# Reading an antibody interface, swap by swap

The starting design is an antibody Fv, modelled with its heavy (VH) and light (VL) loops against a mostly helical surface. Its target is a DUF1844 domain-containing protein from unclassified Candidatus Omnitrophota.

Target sequence: MNLVTSLGMQAMMHLGEIPHPETNQPEEDLQAAREMIELLMALQEKTRGGLSLQEDKTLSGLVSELQIKFSQKA

Starting design: VH: QVKLQQSGAEFVKAGASVKLSCKTSGYTSTNYYIHWVKQSPGQGLEWIGEILLDGGGTNYNQKFKGKATLTVDKSSSTAYMHLNSLTSEDSAVYYCTSVGVFSSSWGQGTTVTVSS VL: DIELTQSPLSLPVSLGDQASISCTSSQSLDHPFLPPMFHWYLQKPGQSPKLLIYTVSFLASGVPDRFSGSGSGTDFTLKISRVEAADLGIYFCSQYYNDELTFGGGTKLEIK

A model of the two together, with the target as the first chain:
Amino acid sequence: MNLVTSLGMQAMMHLGEIPHPETNQPEEDLQAAREMIELLMALQEKTRGGLSLQEDKTLSGLVSELQIKFSQKA
Amino acid sequence: QVKLQQSGAEFVKAGASVKLSCKTSGYTSTNYYIHWVKQSPGQGLEWIGEILLDGGGTNYNQKFKGKATLTVDKSSSTAYMHLNSLTSEDSAVYYCTSVGVFSSSWGQGTTVTVSS
Amino acid sequence: DIELTQSPLSLPVSLGDQASISCTSSQSLDHPFLPPMFHWYLQKPGQSPKLLIYTVSFLASGVPDRFSGSGSGTDFTLKISRVEAADLGIYFCSQYYNDELTFGGGTKLEIK
């Protein structure tokens, strides 16, 4: 399992979009969701220039998608 | 909350051109792609190409190079597809769509009917 | 080009039946750094496709839990545990890797 996928899934869980693995229920924690998104943004910045075009496109799109979902909850 | 609203049906003669539009809303930035997809009657879905709203970068399915041209108006958040030299084989429903890791949104489709 | 091959093309059922739809990719969709961008859509007559299952196995909002998705590599499966009338229509798989969005040929779920 890779870091990008793990952080993305954790953000989705904290946004209440997928069930929490321990409770099997959607649970919103917008502070934790923001932290996961910020980690993805930091990863995007730290890897700038080192990713393939497809990798960069997917990571950028993922960050954007999660930011949209976050704004819908705020 | 992301929404894609497409322009109305087009009835055109063979040899003409048409420009379809896809107005987007609900995005927090312009860093997203809009895809165009063709669905002919009784057929599946064919990807035509994609365009980045920010800057207008494109990728095309080779089959549609020369037929379709994708453009954007960033200020109105609207993507456009121009189809040239229309034939009856271009009669179809055309969709715009966005595709993410965890989501996908589709416009309602625009029917293009090409008469001889 | 990545090709997606769906099977069957037509799936006649009675209401209450189990249903299973296969989608096979010409290349592995596994990636060490990218999430799986493999989705299932349902298209009802006169409507645009609607996202049903995203990222192989997660249900889109409002999709009942009688739907499930599974798979990895080249082989993916959508299952319906008990078909209802609202489930009839054409199912498409899709992938978005290598700068290409491609679709399976579709599976029509219809009444016997």

Numbering runs sequentially along each chain. Antibody residues are marked VH or VL, and unmarked residues belong to the target.

In CDR-H3, VH F102 lies against G8, M9, M12, L62, E65 and L66, while the backbone of VH 101–103 and the VH S103 side chain hydrogen-bond to E65. K57 forms salt bridges with VH E50 and VL D99, and also meets VH Y33 and VL Y96. CDR-L1 covers T5, E55 and T58, VL F58 touches M9, and VH T28 rests on I68.

All structures here are computed, and each swap's effect is inferred from a model's score for the interface, not measured.

## Candidate 1

How does VL P32→V + VL Y96→E compare with the starting design?

Prediction: It scores about level, so the start remains the best design so far. VL E96 replaces a hydrogen bond to K57 with a salt bridge, and the VL V32 backbone bonds to N2. Since K57 already has acidic partners, another may add little.

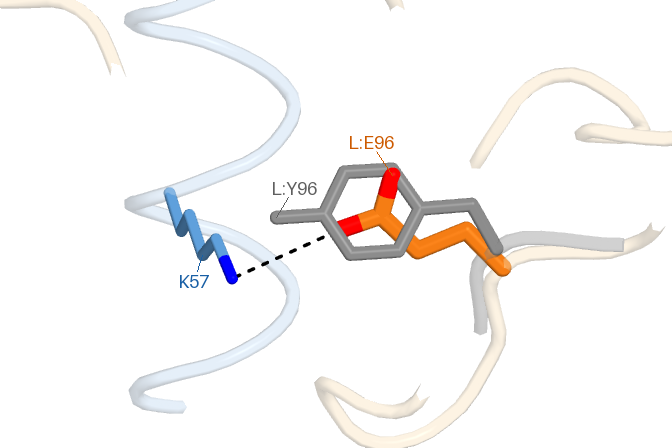
VL Y96→E beside K57, with the old side chain gray, the new one orange and target residues blue. In every panel, a dashed line is a polar contact in that particular model; only those that persist from model to model count as bonds in the text.

## Candidate 2

What follows from VL F33→Y + VL Y54→N?

Prediction: Computed binding hardly moves, and neither swap is kept. VL Y33 only grazes N2, V4 and E55, as phenylalanine does, while VL N54 gives up faint contact with M12 and I18. In this pose, neither position appears to bear much load.

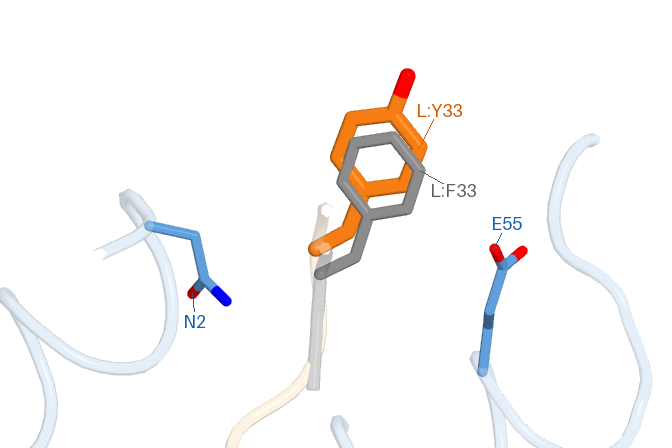
VL F33→Y with N2 and E55.

## Candidate 3

Where does VH G100→A + VH S103→L rank?

Prediction: It ranks far lower and is dropped. Both new side chains press against E65, and VH L103 also reaches K69. The backbone bond from VH 103 to E65 survives, but the serine's side-chain bond is gone. Surrounding a carboxylate with hydrocarbon while removing a hydrogen-bond donor is plausibly costly, though either swap could be responsible.

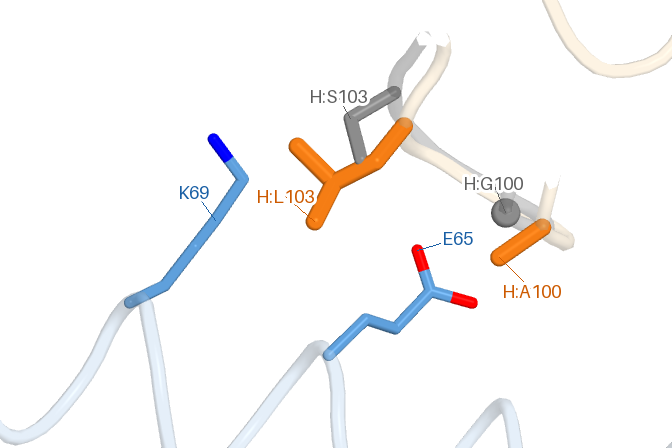
VH S103→L + VH G100→A with E65 and K69.

## Candidate 4

How does VH T28→I + VL H31→D fare?

Prediction: The score is essentially unchanged, and the start stays in place. VH I28 adds Q67 to its contact with I68. VL D31 gains a backbone bond to N2 but loses the histidine's packing on E55, whose charge could repel an aspartate. The swaps may both be neutral, or may cancel.

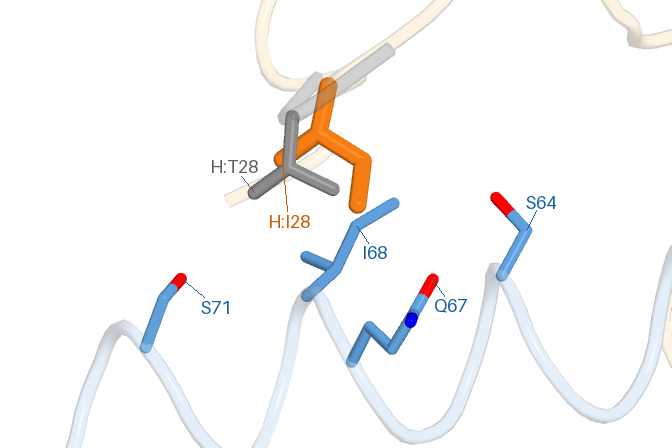
VH T28→I with S64, Q67, I68 and S71.

## Candidate 5

What does VH F102→L + VL Y97→F do?

Prediction: Computed binding goes up, making this the best design so far. VH L102 keeps M9, M12, L62, E65 and L66, leaves G8 and adds K69. A branched aliphatic side chain may fit this methionine- and leucine-rich patch better than a flat ring. VL F97, like the tyrosine, only brushes Q54, and VL H31 gains a backbone bond to N2. The contacts point toward the leucine, but the swaps are not tested separately.

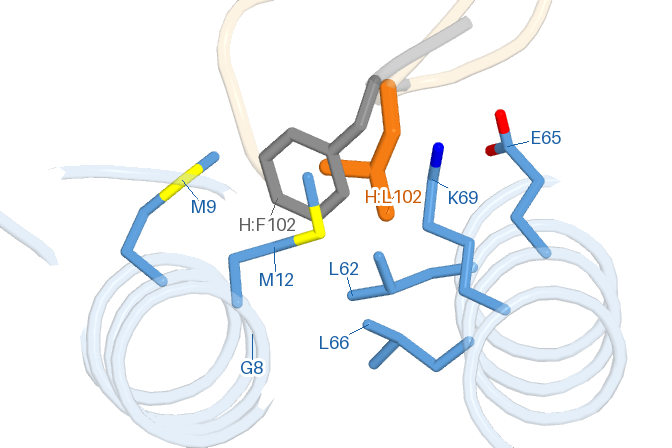
VH F102→L among G8, M9, M12, L62, E65, L66 and K69.

## Candidate 6

How does VH L102→Q + VL F58→N compare with the best design so far?

Prediction: It is far inferior by the score and is discarded. The model cannot place this variant reliably, so its contacts are unknown. Both original side chains touch M9, and VL F58 also touches I18. Polar amides probably make poor partners for that greasy surface.

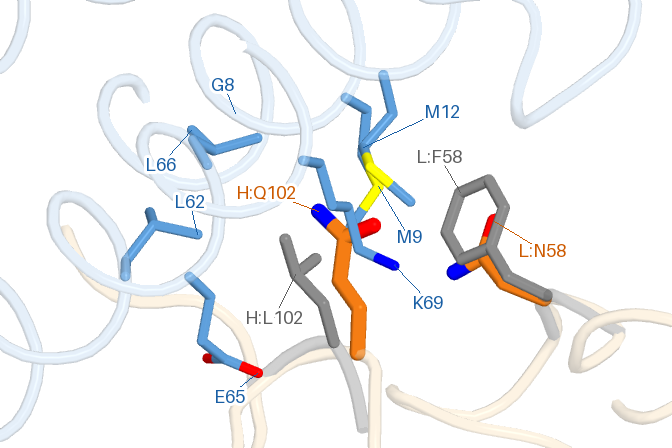
VH L102→Q + VL F58→N laid onto the earlier design's pose, with G8, M9, M12, L62, E65, L66 and K69.

## Candidate 7

What is the result of VH T28→I + VL L34→I?

Prediction: This pair scores above the best design so far and replaces it. VL I34 retains the backbone bond to N2 and the packing on E55 and T58, and adds Q54. Its neighbor VL F33 now reaches L43 and L59, suggesting that branching nearer the backbone reseats the loop. VH I28 again spans Q67 and I68. Candidate 4 shares that swap but has a different partner, so the credit remains undivided.

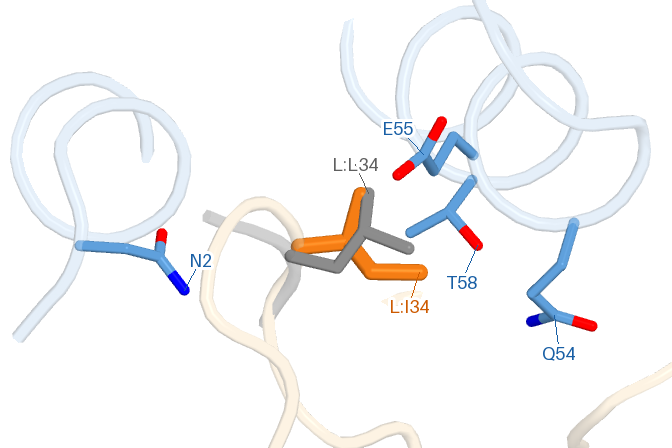
VL L34→I with N2, Q54, E55 and T58.

## Candidate 8

How does CDR-L1 respond to VL F33→V + VL I34→Y?

Prediction: Computed binding goes down sharply, and both swaps are rejected. VL V33 makes backbone bonds to N2 and V4 but loses the ring's contacts with L43, L51, E55 and L59. VL Y34 gains V4 and L59 while leaving Q54, and VH L102 and VL T55 come off M9. The new bonds seem unable to repay the lost packing.

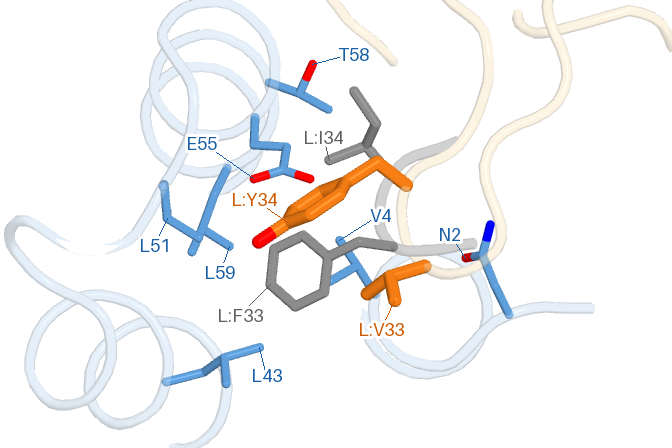
VL I34→Y + VL F33→V with N2, V4, L43, L51, E55, T58 and L59.

## Candidate 9

Where does VH I28→F + VH V101→L land?

Prediction: It lands far below the best design so far and is set aside. VH F28 keeps I68 and trades Q67 for S71, while VH L101 preserves the valine's contacts with L62 and E65. These local changes hardly explain the drop. VH L102 does lose M9, so a longer neighbor may displace CDR-H3.

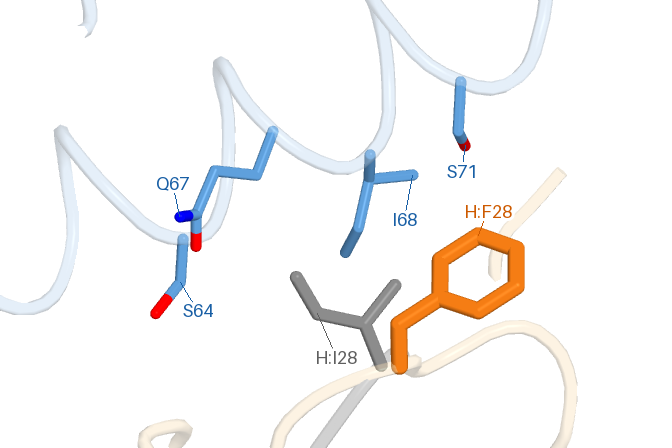
VH I28→F with S64, Q67, I68 and S71.

## Candidate 10

What happens with VH L102→N + VL F58→L?

Prediction: The candidate ranks much lower and is not retained. The pose shifts, leaving VH N102 packed only on M12 and VL L58 just skimming M9 and I18. VH S103 also loses its bonds to E65. Together with candidate 6, this suggests the patch needs substantial nonpolar cover, although both candidates alter the same two positions at once.

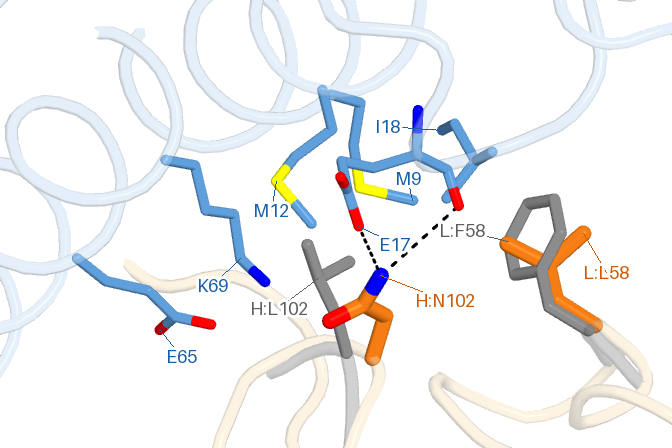
VH L102→N + VL F58→L, with the old binder laid onto the new pose, near M9, M12, E17, I18, E65 and K69.

## Candidate 11

How does VH Y33→P + VL P35→I score?

Prediction: It is inferior by the score, so neither swap stays. VH P33 has no lasting target contact, whereas the tyrosine lies along K57. VL I35 keeps V4 and T5 but exchanges T58 for L62, and VH L102 loses M9. Moving prolines in or out also changes backbone freedom, which may unsettle both loops.

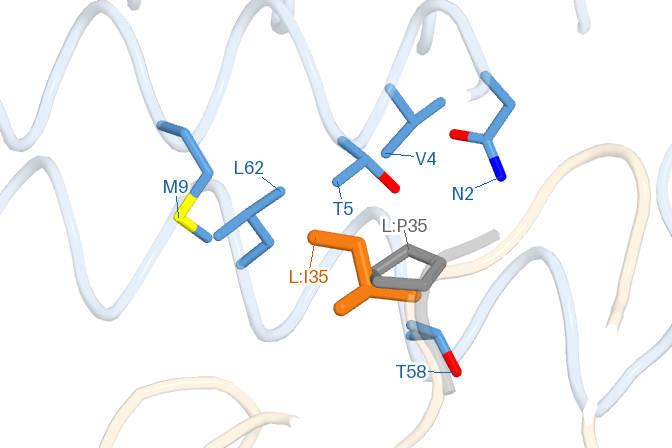
VL P35→I with N2, V4, T5, M9, T58 and L62.

## Candidate 12

What comes of VH N59→W + VL H31→S?

Prediction: The ranking is much the same, and the best design so far stands. Neither residue at VH 59 settles against the target. VL S31 keeps the backbone bond to N2 but loses the histidine's hydrogen bond and packing with E55. As in candidate 4, the histidine side chain looks dispensable.

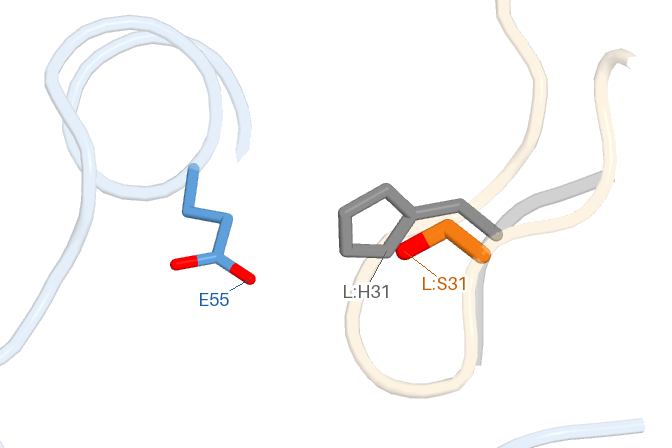
VL H31→S beside E55.

## Candidate 13

How does VL M37→I + VL F58→Y compare?

Prediction: It is superior by the score and becomes the best design so far. VL Y58 keeps an aromatic ring on M9 and I18, VL I37 grazes T58 just as the methionine does, and VL Y54 now packs on M12. A subtle tightening around the target's methionines is possible, but the contacts do not reveal which swap helps.

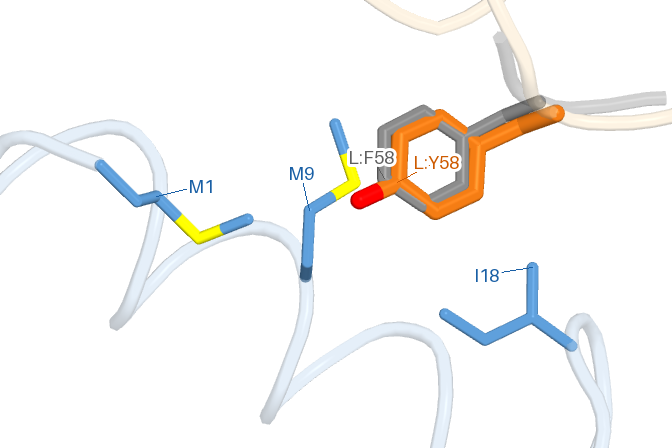
VL F58→Y with M1, M9 and I18.

## Candidate 14

What is the effect of VH I28→Y + VH Y33→W?

Prediction: Computed binding holds roughly steady, and the swaps are not adopted. VH W33 lies on K57 as the tyrosine does, suggesting that either ring can cover the lysine's hydrocarbon stem. VH Y28 keeps I68 but loses Q67, while VH S29 bonds to S64. A ring is apparently tolerated at VH 28, which casts suspicion on VH V101→L in candidate 9.

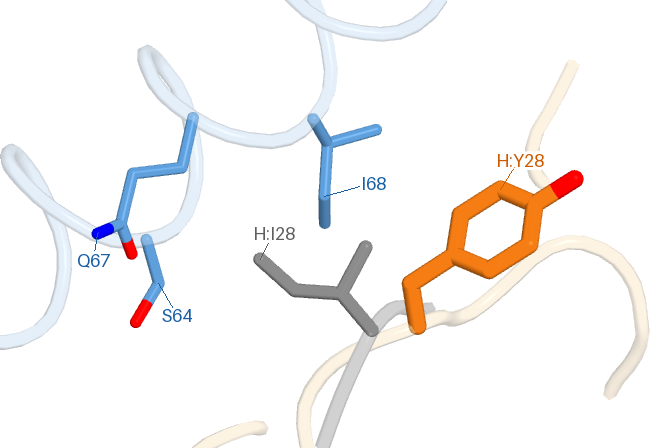
VH I28→Y with S64, Q67 and I68.

## Candidate 15

Where does VH S103→F + VL P32→A fall?

Prediction: It scores below the best design so far and is passed over. VH F103 packs on E65 but loses the serine's backbone and side-chain bonds, and VH I28 leaves Q67 and I68. VL A32 remains only lightly in touch with N2. With candidate 3, this suggests that E65 prefers a small donor here to nonpolar bulk.

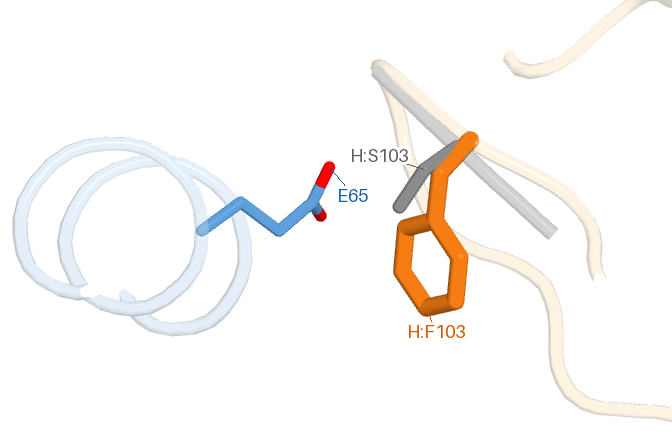
VH S103→F beside E65.

## Candidate 16

How does VH G100→Y + VL I34→Y rank?

Prediction: It ranks lower, leaving the best design so far unchanged. VH Y100 gains packing on G61 and E65, and VL Y34 adds V4. Meanwhile VH I28 loses Q67 and I68, and VL P35 loses T58. The rings may push neighboring loops out of place. This fits candidates 3 and 8, though neither position is varied alone.

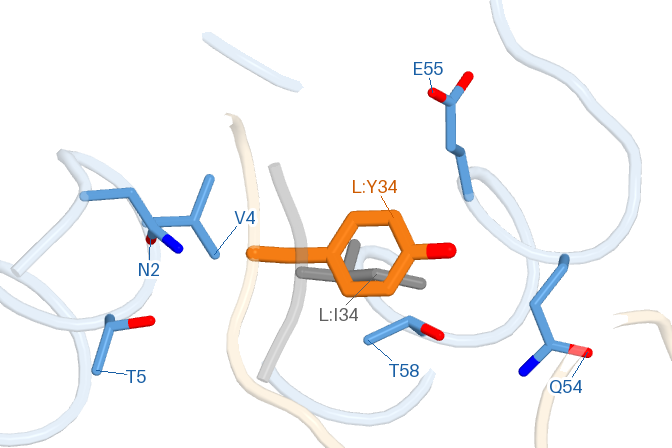
VL I34→Y with N2, V4, T5, Q54, E55 and T58.

## What this target wants

The best design overall is candidate 13, whose predicted interface is confident and ranks far above the start. It carries VH T28→I + VH F102→L + VL L34→I + VL M37→I + VL F58→Y + VL Y97→F.

Final design: VH: QVKLQQSGAEFVKAGASVKLSCKTSGYISTNYYIHWVKQSPGQGLEWIGEILLDGGGTNYNQKFKGKATLTVDKSSSTAYMHLNSLTSEDSAVYYCTSVGVLSSSWGQGTTVTVSS VL: DIELTQSPLSLPVSLGDQASISCTSSQSLDHPFIPPIFHWYLQKPGQSPKLLIYTVSYLASGVPDRFSGSGSGTDFTLKISRVEAADLGIYFCSQYFNDELTFGGGTKLEIK

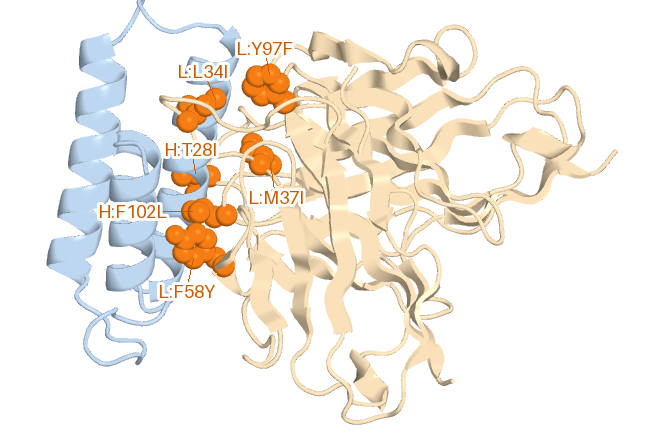
The final complex, with the target pale blue, the binder pale orange and side chains that differ from the start as orange spheres.

Because the swaps come in pairs, preferences at single positions are inferences. The predictions favor nonpolar cover over M9, M12, I18, L62 and L66, with leucine at VH 102 and an aromatic ring at VL 58. Around E65, they favor a compact CDR-H3: glycine at VH 100, valine at VH 101 and a hydrogen-bonding serine at VH 103.

At K57, the favored designs keep acidic partners at VH 50 and VL 99 and a ring at VH 33. Along N2, T5, Q54, E55 and T58, they use a ring at VL 33, isoleucine at VL 34 and proline at VL 35. VH 28, VH 59 and VL 31 appear more forgiving.

The predictions disfavor polar amides on the methionine patch, extra bulk beside E65, tyrosine at VL 34 and proline at VH 33. New contacts seem to be worth little when they cost the existing packing on M9 or the bonds to E65.